Target: YokE-like PH domain-containing protein, from Chloroflexota: MGDYNRSTKEISFEQITPDVMQSINQYIEKYNLGDILKDVSQCIISTSEKIKKGLFGGAGPKLLVQTAILTNRWLILADRVDQNAIYIRTMQLSDITVEDYEKSSFYKMIPDTGLNISGMVTDASENGTFFLPLGKDAAGDKFKEAVIRLVQEAKK

Starting nanobody, numbered sequentially along the chain: QVQLQESGGGLVQAGGSLRLSCAASEHNFSKLVMGWFRQAPGKEREFVAAIGPTDDTTYYADSVKGRFTISRDNAKRTQYLQMSSLKPEDTAVYYCAAVKLLDGGGPSNFYFYWGQGTQVTVSS

All structures, contacts and effects described here were computed, the effects from interface scores, and none was measured by experiment.

## Round 1: P53A

The substitution P53A, in CDR2 of the binder, is predicted to be advantageous, and it becomes the new baseline. P53 rests against the target's F56. A53 keeps that contact and adds a backbone-to-backbone hydrogen bond with the target's L55. A likely reason is that alanine leaves the backbone freer to hydrogen-bond than proline does.

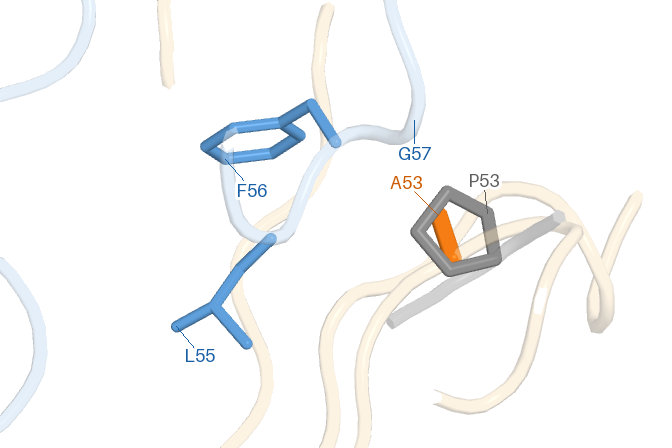
Close-up of P53A, with the old side chain in gray, the new one in orange and the target's L55, F56 and G57 in blue. These views use one predicted model apiece and draw its polar contacts as dashes; some don't hold up in repeat predictions, and the text doesn't count them.

## Round 2: L101Y

L101Y, in the binder's CDR3, is predicted to be tolerated, with no real change, so the baseline stays as it is. L101 sits against F56, A59 and G60 of the target. Y101 holds on to F56 and G60 but trades A59 for P61, while the binder's Y113 loses its contact with the target's E126. The exchange looks roughly even: tyrosine is larger, yet still offers an apolar ring to this patch.

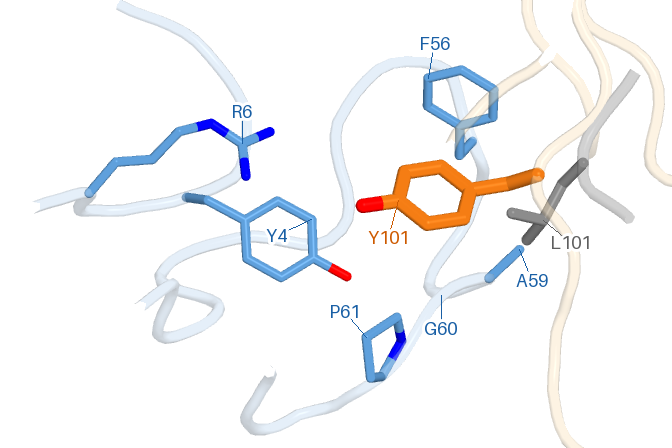
Close-up of L101Y, with the target's Y4, R6, F56, A59, G60 and P61.

## Round 3: K100T

Replacing K100 of CDR3 with threonine is predicted to be damaging, and the baseline is kept. K100 forms a salt bridge with the target's E126. T100 has only a slight contact with F56. Binder residue Q1 also loses its contacts with E126 and N127, and Y111 leaves E126, although F110 gains Y101, I110 and D112 on the target. The likeliest cause is the lost charge pairing, which threonine cannot replace.

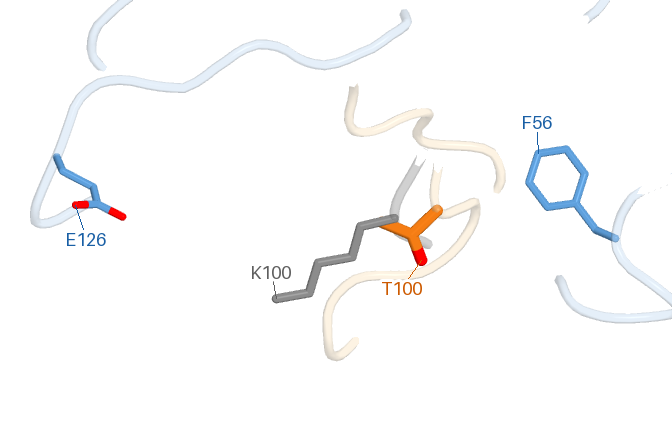
Close-up of K100T, with the target's F56 and E126.

## Round 4: S108R + F112D

This pair of CDR3 substitutions, S108R + F112D, is predicted to be severely damaging, and the baseline does not move. S108 touches the target's P61, whereas R108 comes close to R6, a like charge. F112 lies among Y101, F106, N116, T129 and F131 and shares a backbone-to-backbone hydrogen bond with T129; D112 keeps only F106. The whole modelled binder shifts on the target. A negative charge in such largely apolar surroundings is a plausible cause, but the two changes cannot be separated here.

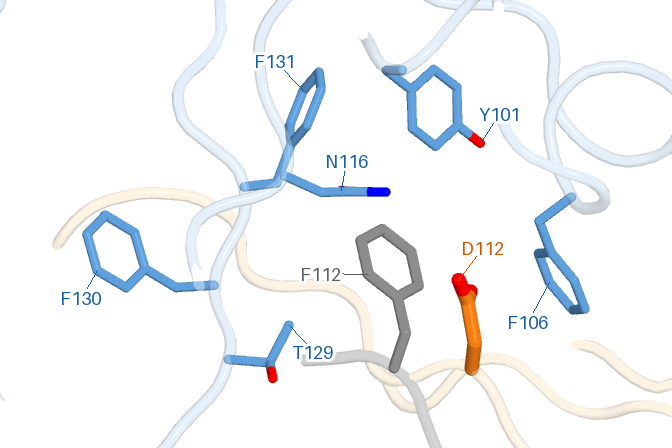
Close-up of F112D, with the target's Y101, F106, N116, T129, F130 and F131.

## Round 5: G35Q

G35Q, in CDR1, is predicted to be severely damaging, so the baseline remains. G35 only grazes the target's M109. Q35 reaches F106, but the binder's F37 and A50 both lose M109, and Y113 loses E126. New contacts from Y59 to M109 and from Y111 to R89 do not make up for this. Glutamine is probably too bulky and polar for a spot where glycine leaves room for apolar neighbors.

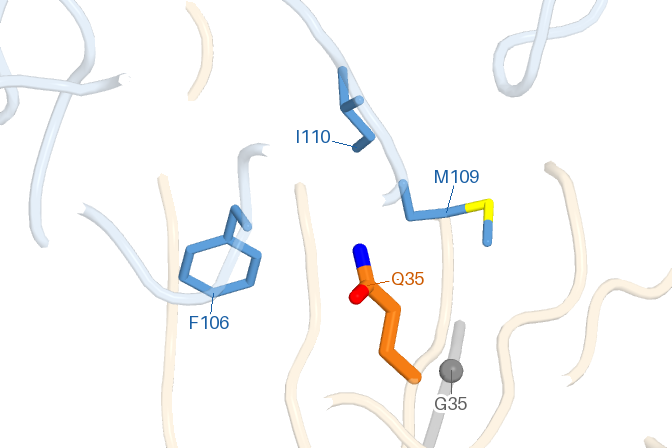
Close-up of G35Q, with the target's F106, M109 and I110.

## Round 6: G106R

At position 106 in CDR3, the substitution G106R is predicted to be damaging; the baseline stands. G106 has little more than a light touch on the target's Y87. R106 forms a salt bridge with D123, but it also lies against R89, which carries the same charge. Elsewhere, Q1 loses E126 and N127, and L101 loses G60. Repulsion between the two arginines may offset what the new salt bridge offers.

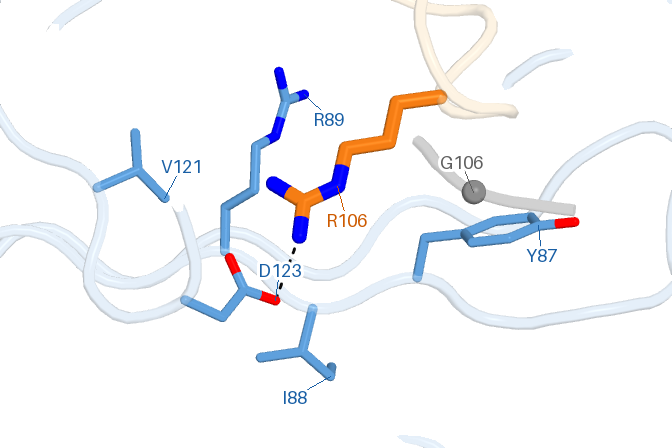
Close-up of G106R, with the target's Y87, I88, R89, V121 and D123.

## Round 7: F110R

F110R, in CDR3, is predicted to be advantageous and is carried forward in a new baseline. F110 lies against Y4, F56 and F131 of the target and shares a backbone-to-backbone hydrogen bond with F131. R110 keeps F56, F131 and that hydrogen bond, gives up Y4, and gains salt bridges with D3 and D112. It does sit near R6, a like charge. The two acidic partners probably outweigh that neighbor.

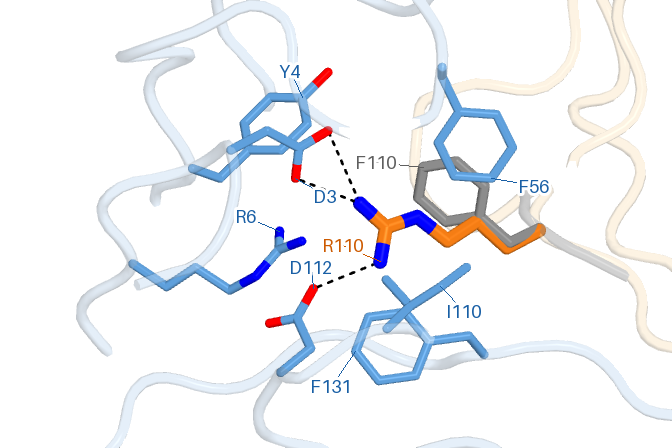
Close-up of F110R, with the target's D3, Y4, R6, F56, I110, D112 and F131.

## Round 8: V33D + G104F

Together, V33D in CDR1 and G104F in CDR3 are predicted to be severely damaging, and the baseline is unchanged. V33 sits against the target's L55 and F56, but D33 keeps only F56. At 104, a backbone hydrogen bond to Y87 gives way to side-chain contact with the same residue. A53 also loses both its hydrogen bond with L55 and its contact with F56. A charged aspartate suits this apolar patch poorly, which may explain part of the loss, though G104F could share the blame.

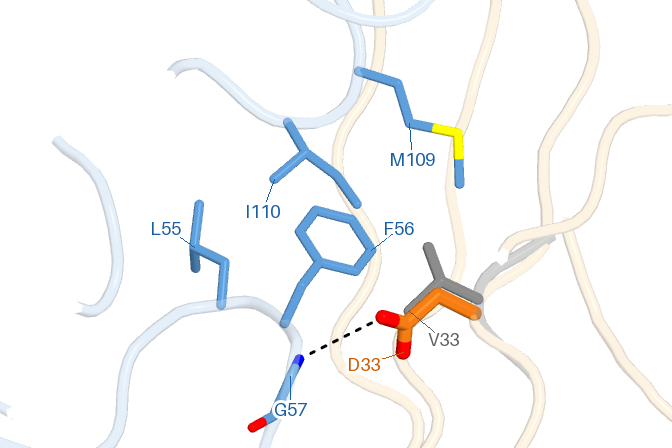
Close-up of V33D, with the target's L55, F56, G57, M109 and I110.

## Round 9: Y59D + G105L

The combination of Y59D in CDR2 and G105L in CDR3 is predicted to be tolerated, close to neutral, and the baseline is retained. Y59 rests on the target's L55, while D59 makes no lasting contact with the target. Position 105 touches Y87 only lightly, as glycine or as leucine. The binder's V33 gains M109 and Y113 loses E126. The Y59 contact may therefore contribute little, although an opposing effect from L105 cannot be excluded.

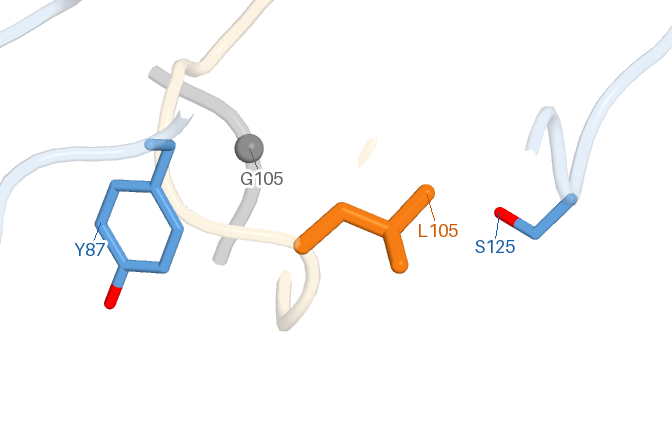
Close-up of G105L, with the target's Y87 and S125.

## Round 10: L101F

L101F, in CDR3, is predicted to be damaging, so the baseline holds. F101 keeps the F56 and A59 contacts of L101 and adds G60, so its own surroundings do not explain the result. Changes elsewhere are mixed: K100 loses its packing against the target's E126, and S108 loses a hydrogen bond to D79, while G105 gains a backbone hydrogen bond to Y87 and S108 gains P61. The weaker hold of K100 on E126 may be part of the cause.

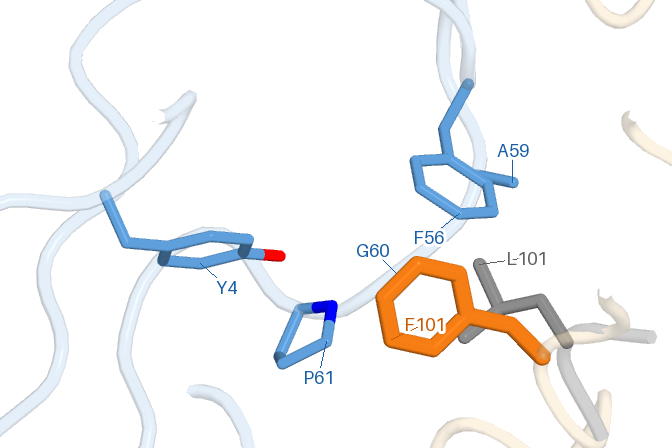
Close-up of L101F, with the target's Y4, F56, A59, G60 and P61.

## Round 11: F112V

With F112V, again in CDR3, the prediction is severely damaging, and the baseline is not replaced. The side chain of F112 reaches Y101, F106, N116, T129, F130 and F131 on the target. V112 keeps F106 and the backbone-to-backbone hydrogen bond with T129, but loses the rest. Y113 also loses a hydrogen bond to the backbone of N127, and W114 loses S105. The contacts do not settle why the effect is so large.

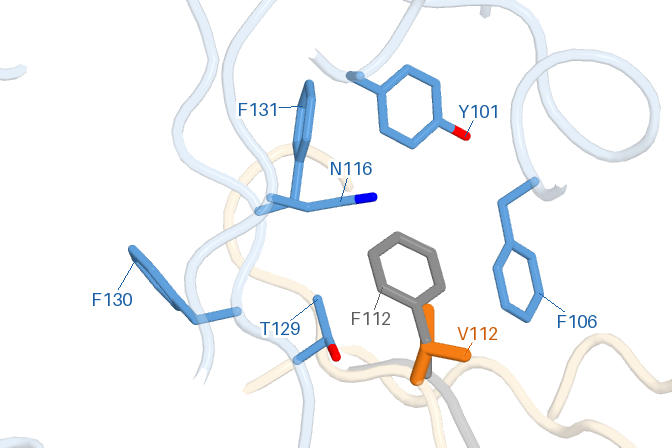
Close-up of F112V, with the target's Y101, F106, N116, T129, F130 and F131.

## Round 12: L101W + F112N

L101W + F112N, both in CDR3, is predicted to be tolerated, with the outcome about level, and the baseline stays. W101 spreads over Y4, F56, A59, G60 and P61 of the target, where L101 meets only F56 and A59. N112 keeps F106, T129 and the backbone-to-backbone hydrogen bond, and adds a hydrogen bond to N116. The broad tryptophan surface may compensate for the lost phenylalanine, but the pair does not show each part's share.

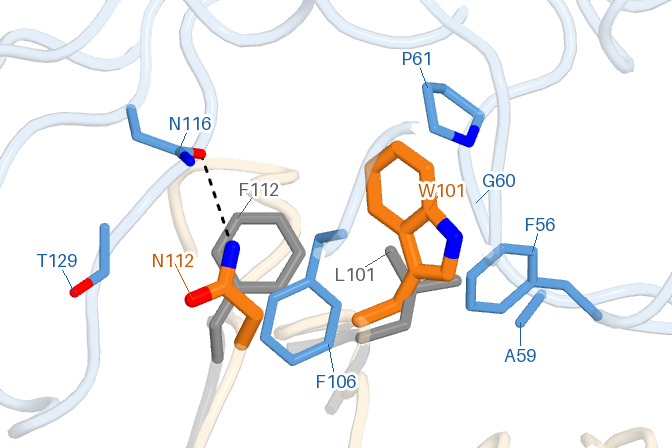
Close-up of F112N and L101W, with the target's F56, A59, G60, P61, F106, N116 and T129.

## Round 13: K100Y

K100Y, in CDR3, is predicted to be severely damaging, and the baseline is kept. The salt bridge between K100 and the target's E126 disappears, and Y100 finds no stable partner on the target. Q1, L102 and Y111 all lose contacts with E126 as well. Tyrosine brings an aromatic ring but no positive charge, and the missing charge is the likely problem.

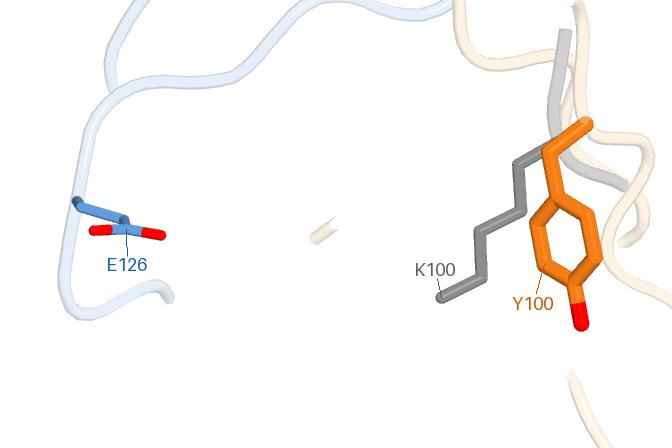
Close-up of K100Y, with the target's E126.

## Round 14: M34Y + Y111S

M34Y in CDR1 and Y111S in CDR3 are together predicted to be severely damaging, leaving the baseline in place. Position 34 only skims the target's M109 before and after. Y111, by contrast, lies against E126, N127 and F130, while S111 has just a faint contact with T129. K100 loses its salt bridge with E126 too. Serine is small and offers no aromatic surface, a probable factor, though M34Y is not ruled out.

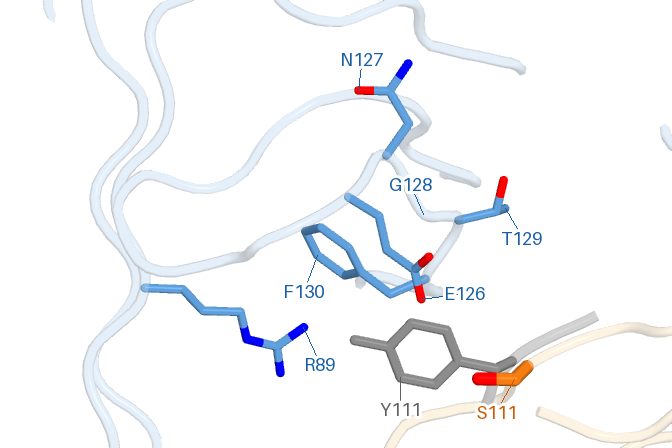
Close-up of Y111S, with the target's R89, E126, N127, G128, T129 and F130.

## Round 15: N109D + F112A

The CDR3 pair N109D + F112A is predicted to be advantageous and becomes the new baseline. N109 is only lightly in contact with the target's R89; D109 forms a salt bridge with it and touches F130, despite lying near the like-charged D79. A112 keeps F106 and the backbone-to-backbone hydrogen bond with T129, but gives up the wider contacts of F112. R110 gains a hydrogen bond to Y101. The new charge pairing with R89 is a reasonable explanation, but the credit cannot be divided between the two substitutions.

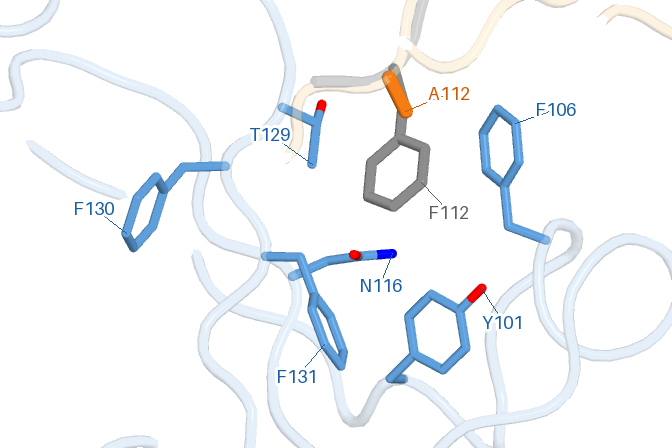
Close-up of F112A, with the target's Y101, F106, N116, T129, F130 and F131.

## Round 16: G52S

G52S, in CDR2, is predicted to be tolerated, essentially neutral, and the baseline remains. G52 brushes the target's L55, and S52 makes fuller contact with it. A small polar side chain probably gains little from an apolar leucine.

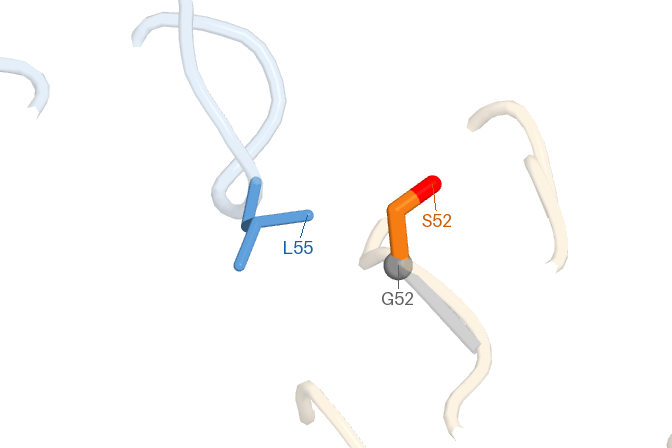
Close-up of G52S, with the target's L55.

## Round 17: P107Y

P107Y, in CDR3, is predicted to be tolerated, making no clear difference, and the baseline stays. P107 lies against Y87 and R89 of the target. Y107 keeps Y87 but loses R89, while L102 gains E126. One contact lost and one gained may roughly cancel.

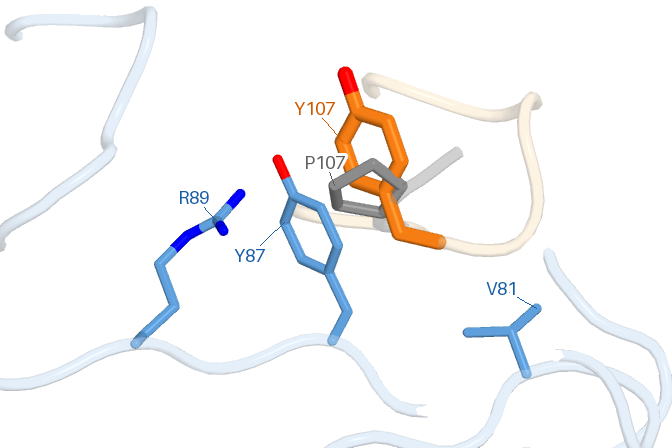
Close-up of P107Y, with the target's V81, Y87 and R89.

## The best design

The overall best design is the baseline from round 15, carrying P53A + F110R + N109D + F112A. It is predicted to be far better than the start: QVQLQESGGGLVQAGGSLRLSCAASEHNFSKLVMGWFRQAPGKEREFVAAIGATDDTTYYADSVKGRFTISRDNAKRTQYLQMSSLKPEDTAVYYCAAVKLLDGGGPSDRYAYWGQGTQVTVSS

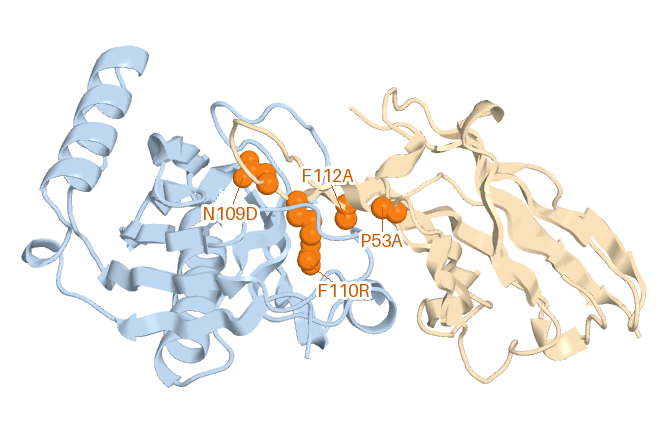
The whole final complex, with the target in pale blue, the binder in pale orange and the side chains that differ from the start as orange spheres.

## What this target wants from a binder

The predictions favor matching charge to charge along CDR3. Position 100 wants a lysine facing the target's E126, since both threonine and tyrosine there are predicted to be damaging. Position 110 favors arginine, near D3 and D112. Position 109 may favor aspartate, facing R89, though that change was only seen alongside F112A. A salt bridge alone is no guarantee: R106 forms one with D123, beside R89, and is still predicted to be damaging.

Around the target's L55 and F56, apolar contact suits the binder. Alanine is favored at 53, and valine at 33 looks worth keeping, with the caution that V33D was tested only with G104F. Position 101 also meets F56, and leucine remains a sound choice: tyrosine is tolerated, phenylalanine is not, and tryptophan was tolerated only together with F112N.

Glycine at 35 should stay small, beside the apolar contacts with F106 and M109. Tyrosine at 111 appears useful near E126 and F130, although its replacement was tested only with M34Y. Positions 52 and 107 are more permissive.

Position 112 resists a simple rule. Valine alone is predicted to be severely damaging, yet alanine sits in the best design beside D109, and asparagine is tolerated beside W101. Aspartate, tested with S108R, is best avoided. What fits here may depend on the neighboring residues, so position 112 is best judged together with them.